# Antibody swaps against ribosomal protein bS16

The target was small ribosomal subunit protein bS16 from Bdellovibrionota.

Target sequence: MLTVRLSRGGRKNDPVYTIVVTDSRKSRDGGFLEKLGQYNPHDATSLKNVKVDRLKALVASGATLSDTVRTLLSNQKIAL

Starting Fv, numbered sequentially along each chain: VH: QVQLVQSGAEVKKPGASVKVSCKASGYTFTKFVINWMRQAPGQGLEWMGWIIPLTGESKYADKFQGRVTFTLDTSISTAYMELSRLRSDDTAVYYCARLMEGATALLYWGQGTLVTVSS VL: DVVMTQSPLSLPVTLGQPASISCRSSQSLLDSKGNNLLHWYLQKPGQSPQLLIYKASDRASGVPDRFSGSGSGTDFTLKISRVEAEDVGVYYCMQSLGSTRTFGQGTKLEIK

Co-folded model of the target and the binder:
């Protein structure tokens, strides 16, 4: 099952989050299949490089959004 | 109108804890980081840390690490700051503040909450 | 951590005269986009702080144009072209580079 979620990156105490897609059945080292955007709440432009068309395709094919990603996209007025 | 409304003044004894609330209105609570500051009487502003309402992650200034905890109740758009093992030098006005849109400046401030720690 | 140093700490000024407040940081406050992440606040007596200037030189909404900010990197200045009675209070600079925040010590502006 494909799931779109936030992956915590960045330095200790300097969080930067990546929007990723994962497959719960096949994920190995790294824990994700592809990167779909970046969220940094301390940057003036908090959401960057969002691959909206790719996200739409994933959802259309049955991928689920985590509650956090759903809220993030809604806050940024991104409809899928 | 964006507003941050804080809980009322508190009087505490040394060794107790205090929990200050900061209720947000006029915007989507999960969209912006909340910062906490304090100001001892006659002293300057001191940053205590922040909490990210979207993810729940917090950062605390080194001085407060281990004594302060930030929490949220997103259902009522409220942030909380709890400071434990209070000392007399924790007497201060405590503030919450939110970032401005498109910048990292603190544009919206709560009215402040006086916490007095006395024996 | 970034250290912020203000000068002067006490600033008595005659009404109608200019005033200048300096803020220096221990490291550059330029971000990767070339913005200076340095902000100025005024705390009037008995009030919460209010934002005056953000990103070193941009005035916040409703702030009179007699307030201006300048500087880059490590050295910043807030100027008031003609001090009015309502400008009394404590002025703070704050850095917002990265995930920490640091205030200067404050500059108390008083009418003499």
């Amino acid at each position: 099952m494909l799931t779109v979620r936030l992956s915590r990156g960045g330095r200790k105490n300097d969080p930067v989050y990546t929007i990723v897609v994962t497959d719960s059945r096949k994920s190995r080292d790294g824990g994700f299949l592809e990167k779909l955007g970046q969220y940094n709440p301390h940057d003036a432009t908090s959401l960057k490089n969002v691959k909206v068309d790719r996200l739409k395709a994933l959802v259309a094919s049955g991928a689920t959004l985590s509650d956090t990603v759903r809220t993030l996209l809604s806050n940024q007025k991104i409809a899928l | 109108q964006v507003q941050l409304v804080q809980s009322g003044a508190e009087v505490k004894k040394p060794g107790a804890s205090v929990k200050v609330s900061c209720k947000a209105s006029g915007y989507t609570f999960t969209k912006f980081v909340i910062n906490w500051m304090r100001q001892a009487p006659g002293q300057g502003l001191e940053w205590m840390g922040w909490i990210i309402p979207l993810t729940g992650e917090s950062k605390y200034a080194d001085k407060f690490q281990g004594r302060v905890t930030f929490t949220l109740d997103t259902s009522i758009s409220t942030a909380y700051m709890e400071l434990s093992r209070l000392r007399s030098d924790d007497t201060a006005v405590y503030y919450c503040a939110r970032l401005m849109e498109g910048a990292t400046a603190l544009l919206y401030w709560g009215q402040g909450t006086l916490v007095t720690v006395s024996s | 951590d970034v250290v912020m140093t203000q000068s002067p700490l006490s600033l008595p000024v005659t009404l109608g005269q200019p005033a200048s407040i300096s803020c220096r940081s221990s490291q550059s406050l330029l971000d990767s986009k070339g913005n200076n992440l340095l902000h100025w606040y005024l705390q009037k007596p008995g009030q919460s702080p209010q934002l005056l200037i953000y990103k070193a030189s941009d005035r916040a909404s409703g702030v009179p144009d007699r307030f201006s900010g300048s500087g880059s990197g490590t050295d910043f200045t807030l100027k008031i072209s003609r001090v009015e009675a309502e400008d009394v209070g404590v002025y703070y600079c704050m850095q917002s580079l990265g995930s920490t925040r640091t205030f200067g010590q404050g500059t108390k502006l008083e009418i003499k």

All structures and binding effects described here, however plausible, were predicted rather than measured.

## Trial 1: heavy T30I

The heavy T30I variant was predicted to perform far worse than the starting design, which remained the running best. In CDR-H1, threonine had rested against target T71 and hydrogen-bonded to target N75, both helical residues. Isoleucine cannot make that bond, a possible cause, although no reliable pose emerged to confirm it.

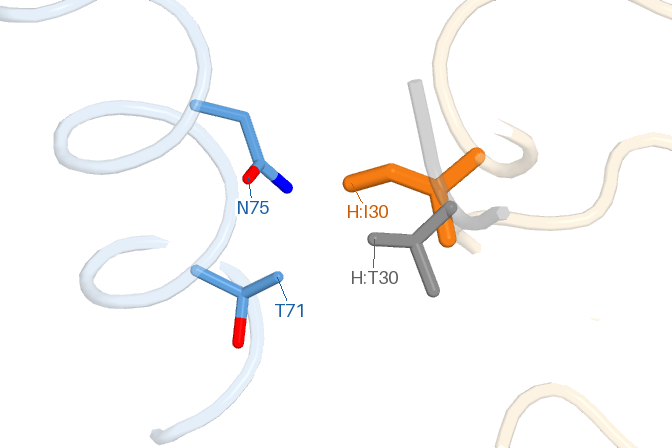
Heavy T30I, with the old side chain in gray, the new in orange, and target T71 and N75 in blue. The close-ups each come from a single predicted structure, whose polar contacts are dashed; some don't hold up in repeat predictions, and the text doesn't count them.

## Trial 2: light S99K

Light S99K left predicted potency about the same and was not kept. This CDR-L3 serine had hydrogen-bonded to target D14 and the N13 backbone. Lysine touched both residues without those bonds, while heavy T104 gained contact with target H42. The bonds seemed dispensable, or their loss was offset.

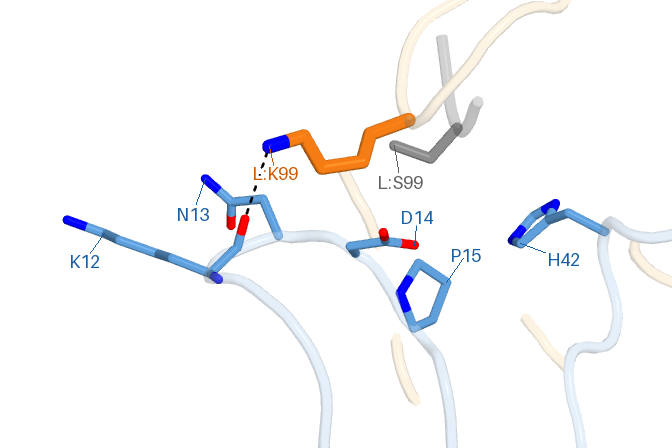
Light S99K beside target N13, D14 and H42.

## Trial 3: heavy I52K

With heavy I52K in place, the binder was predicted to bind far more loosely. The CDR-H2 isoleucine had sat against target P41, and the variant could not be placed with confidence. A long, charged side chain probably suited that nonpolar ring poorly.

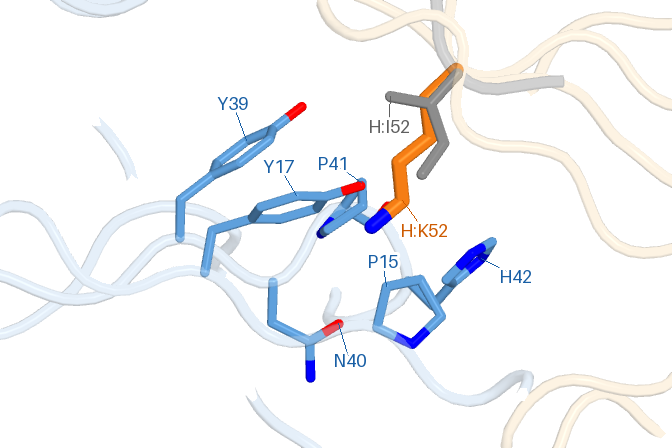
Heavy I52K laid onto the earlier design's pose, near target Y17, Y39 and P41.

## Trial 4: heavy E57L

Heavy E57L was expected to make binding neither stronger nor weaker, and glutamate stayed. From CDR-H2 it had formed a salt bridge with target R8, touched P15 and hydrogen-bonded to Y17. Leucine only leaned on R8, and heavy K59 stopped packing against target N13. The polar bonds may have barely repaid the cost of shedding water.

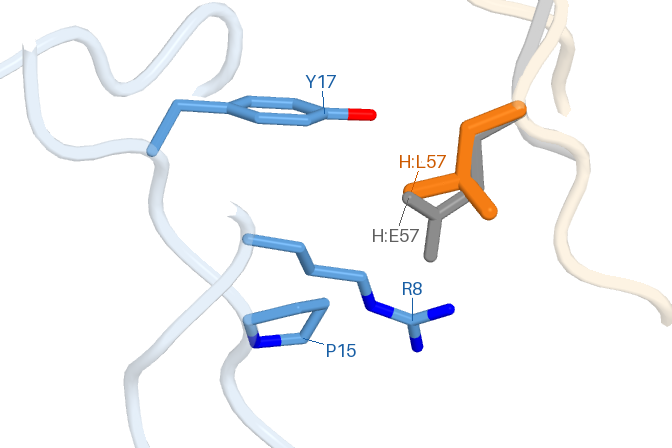
Heavy E57L with target R8, P15 and Y17.

## Trial 5: light G98R

The light G98R variant was computed to bind about as strongly as the running best and was set aside. Glycine in CDR-L3 had grazed target H42. Arginine merely brushed target D14, forming no salt bridge despite their opposite charges.

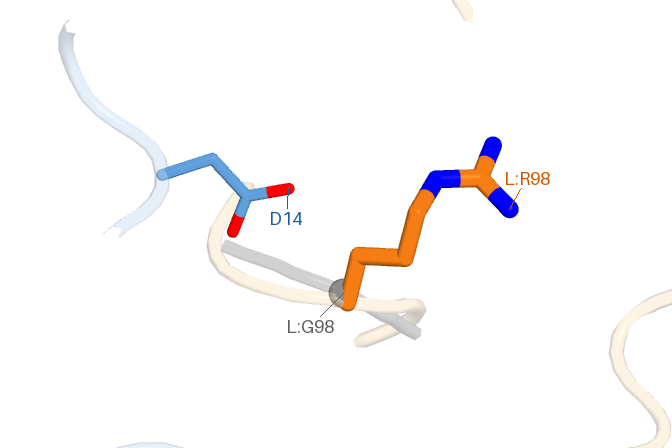
Light G98R near target D14.

## Trial 6: heavy G102Y

In predicted standing, heavy G102Y roughly matched the running best and was not adopted. Both glycine and tyrosine at this CDR-H3 position scarcely reached target A44, so the ring apparently found little to pack against.

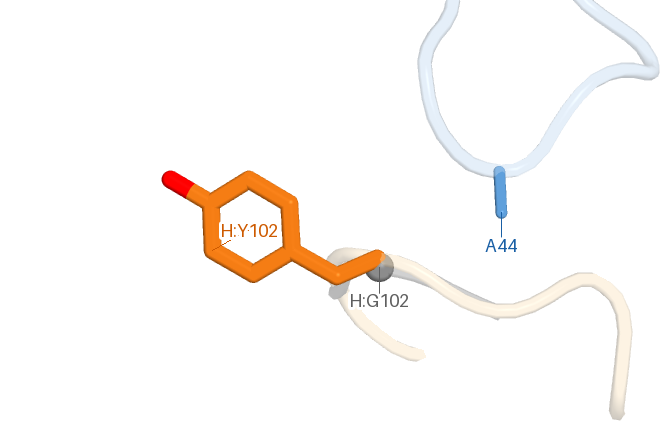
Heavy G102Y near target A44.

## Trial 7: heavy T30H

Against the target, the heavy T30H variant was predicted to perform far worse than the running best. It yielded no trustworthy pose. Histidine can form hydrogen bonds, but its larger ring may have been unable to reproduce threonine's fit against target T71 and N75.

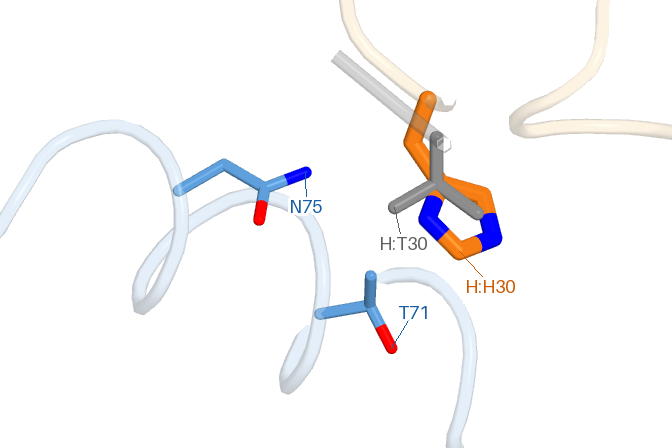
Heavy T30H with target T71 and N75.

## Trial 8: heavy L54Q

Heavy L54Q rendered the binder far less potent in the prediction. This CDR-H2 leucine had nestled between target Y39, on a strand, and the target's helical T68, T71 and L72. The variant's placement was uncertain, but a polar amide was probably a poor match for that largely nonpolar patch.

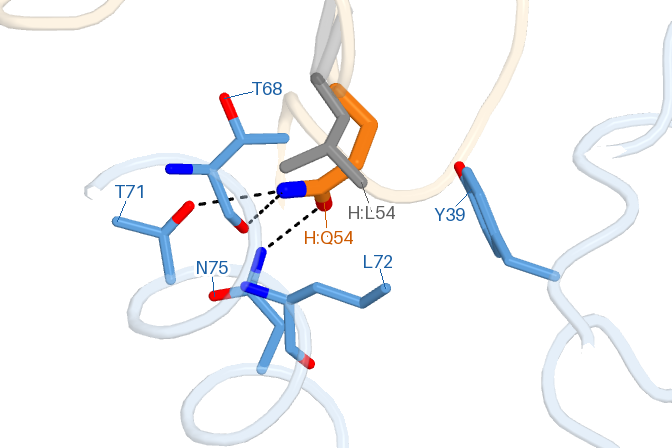
Heavy L54Q among target Y39, T68, T71 and L72.

## Trial 9: heavy T55L

Once heavy T55L was introduced, modelled binding became far looser. Threonine in CDR-H2 had both packed against target Y17 and hydrogen-bonded to it. Leucine gave no dependable pose, and either its missing hydroxyl or its extra bulk could have been responsible.

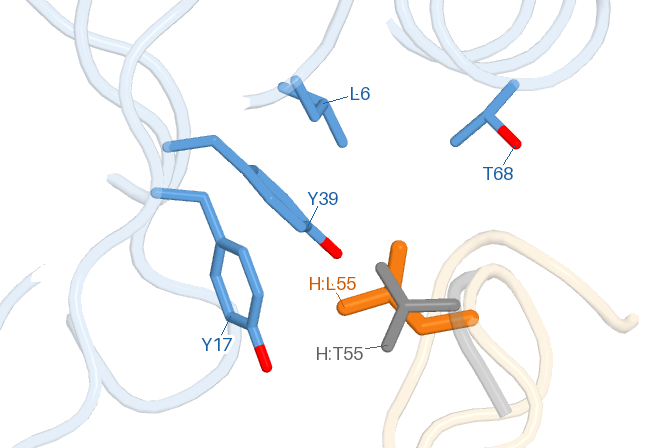
Heavy T55L with target L6, Y17, Y39 and T68.

## Trial 10: heavy L54Y

There was reason to expect that heavy L54Y made binding far weaker. No convincing arrangement replaced leucine's contacts with target Y39, T68, T71 and L72. Taken with the glutamine result, this suggested a pocket suited to a moderately sized aliphatic side chain.

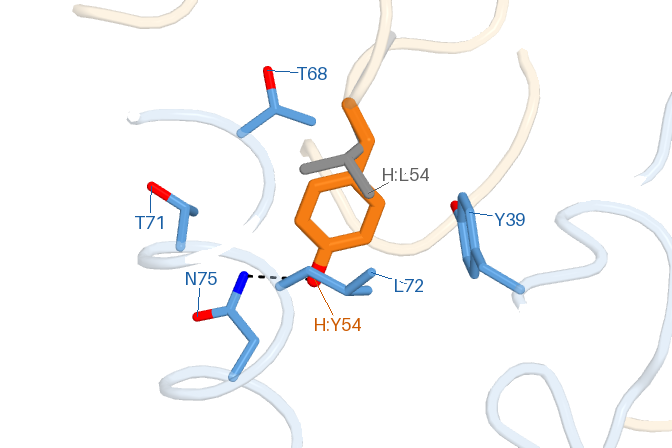
Heavy L54Y among target Y39, T68, T71 and L72.

## Trial 11: heavy T28P

The heavy T28P variant was predicted to bind more strongly and became the running best. This CDR-H1 position only skimmed target N75 before and after the swap, so contacts did not explain the gain. Proline restricts the backbone and may have steadied the loop.

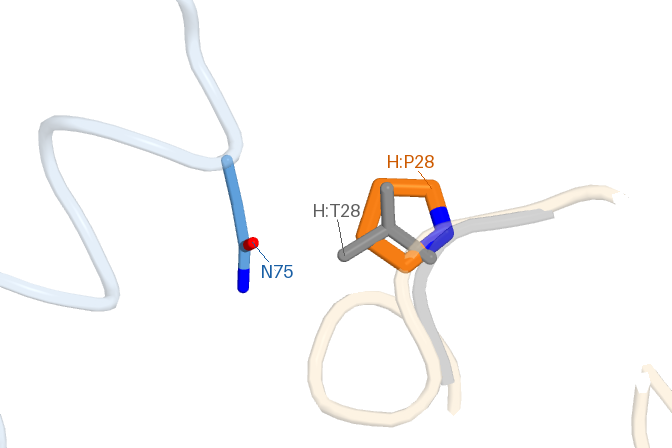
Heavy T28P near target N75.

## Trial 12: heavy V33P

Heavy V33P outperformed the running best in the prediction and was carried forward with heavy T28P. Valine in CDR-H1 had touched target P41 and H42, whereas proline retained only P41. A gain despite reduced contact hinted at an effect on backbone shape.

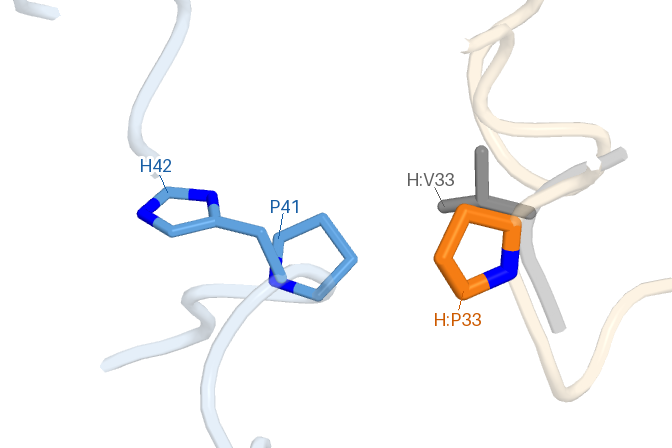
Heavy V33P with target P41 and H42.

## Trial 13: heavy T55F

The heavy T55F variant was computed to perform far worse than the running best. Phenylalanine removed the hydroxyl that had bonded to target Y17, and the complex could not be modelled reliably. As with leucine, a larger nonpolar group seemed unwelcome here.

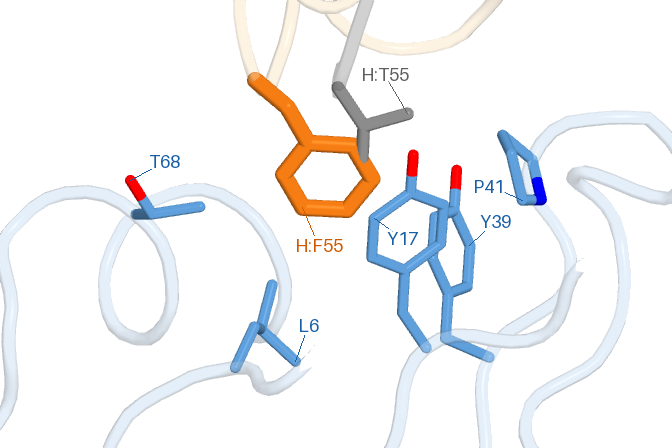
Heavy T55F with target L6, Y17, Y39, P41 and T68.

## Trial 14: heavy I52N

Heavy I52N lowered the binder's predicted potency and was dropped. In the running best, isoleucine had lain against target Y17 and P41. Asparagine still touched P41 and hydrogen-bonded to its backbone and to target Y39, but the pose shifted.

Heavy P33 moved from target P41 to H42, heavy W50 gained target P41, and heavy L99 gained target D43. Meanwhile, heavy T55 lost its bond to target Y17, and heavy T104 lost contact with target A44. The new bonds apparently did not compensate for the disturbed fit around Y17.

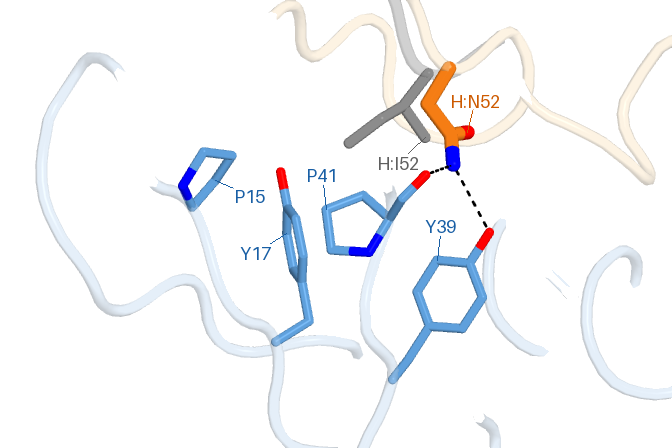
Heavy I52N with target P15, Y17, Y39 and P41.

## Trial 15: heavy G102Y

Heavy G102Y, now tried alongside both new prolines, was expected to leave binding about unchanged, and glycine stayed. Either residue again made only glancing contact with target A44.

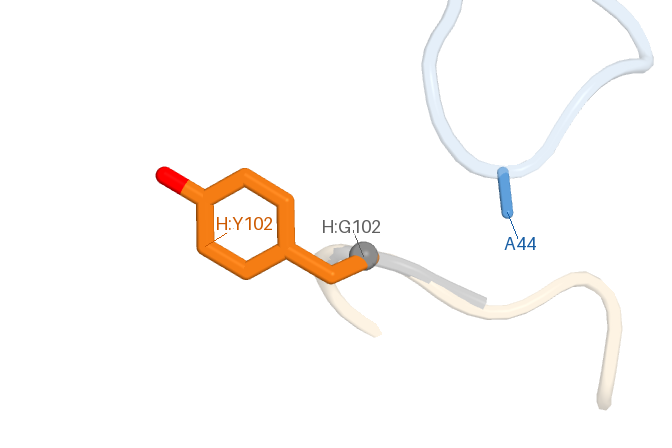
Heavy G102Y beside target A44.

## Trial 16: heavy L99K

The heavy L99K variant was predicted to bind more strongly and became the running best, retaining both prolines. Leucine in CDR-H3 had hardly reached target P41, while lysine hydrogen-bonded to the backbone of target A44. Light K33 lost its bond to target T45. Lysine's long reach and terminal amine plausibly suited the loop backbone well enough to outweigh that loss.

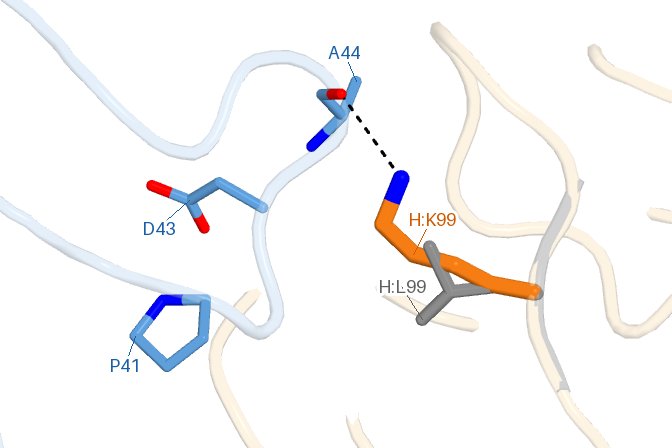
Heavy L99K with target P41, D43 and A44.

## Trial 17: heavy T55V

Heavy T55V fell short of the running best in predicted binding and was not kept. Valine still packed against target Y17 but lacked the hydrogen bond, and heavy I52 also lost contact with that tyrosine. Because valine is close to threonine in shape, the hydroxyl itself probably mattered. The steeper losses with leucine and phenylalanine suggested a further penalty for bulk.

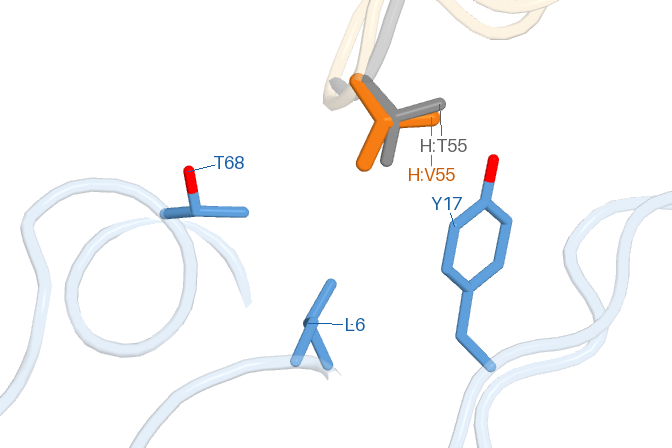
Heavy T55V with target L6, Y17 and T68.

## Trial 18: heavy T30I

Repeated on the running best, heavy T30I was predicted to perform worse, and threonine stayed. This time a pose was obtained, in which isoleucine rested on target T71 and the hydrogen bond to target N75 was gone. Nonpolar contact apparently could not replace that bond.

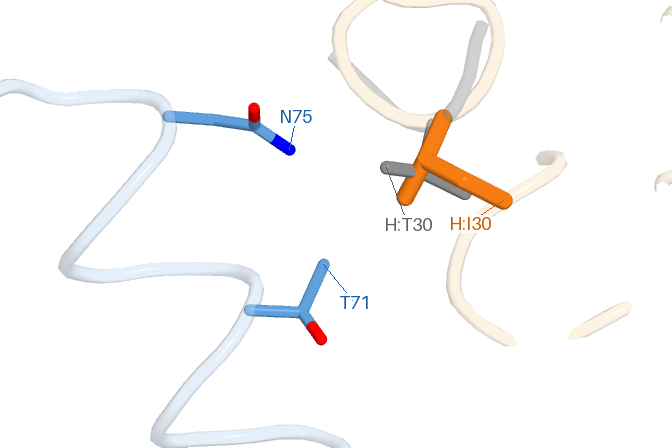
Heavy T30I beside target T71 and N75.

## The final design and what the target favored

The overall best design carried heavy T28P, V33P and L99K. It was predicted to bind far better than the start, with a confidently modelled interface.

Final sequence: VH: QVQLVQSGAEVKKPGASVKVSCKASGYPFTKFPINWMRQAPGQGLEWMGWIIPLTGESKYADKFQGRVTFTLDTSISTAYMELSRLRSDDTAVYYCARKMEGATALLYWGQGTLVTVSS VL: DVVMTQSPLSLPVTLGQPASISCRSSQSLLDSKGNNLLHWYLQKPGQSPQLLIYKASDRASGVPDRFSGSGSGTDFTLKISRVEAEDVGVYYCMQSLGSTRTFGQGTKLEIK

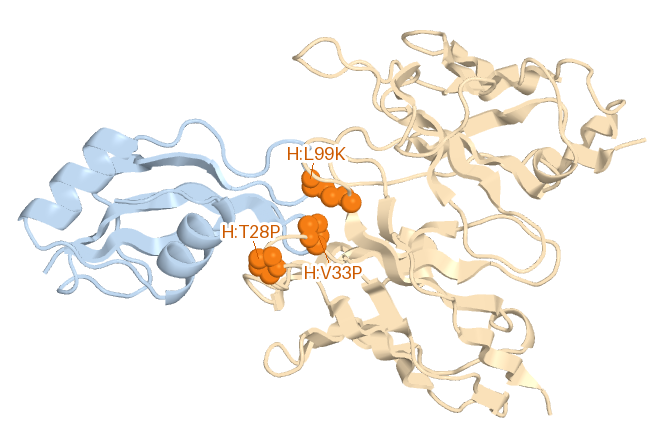
The whole final complex, with the target pale blue, the binder pale orange, and the side chains changed by heavy T28P, V33P and L99K as orange spheres.

The predictions favored an aliphatic core, with heavy L54 against target Y39, T68, T71 and L72, and heavy I52 against target Y17 and P41. Beside it they favored small hydrogen-bonding side chains: heavy T55 for target Y17 and heavy T30 for target N75. Heavy W50 also lay against target P15 and H42, but was never varied.

Gains came from prolines at heavy 28 and 33, possibly through loop shape, and from a lysine at heavy 99 that reached the target A44 backbone. Heavy 57 and 102 and light 98 and 99 tolerated the swaps tried without benefit. The predictions argued against polar or charged residues at heavy 52, polar or bulky aromatic ones at heavy 54, and giving up the compact hydroxyl side chain at heavy 30 or 55.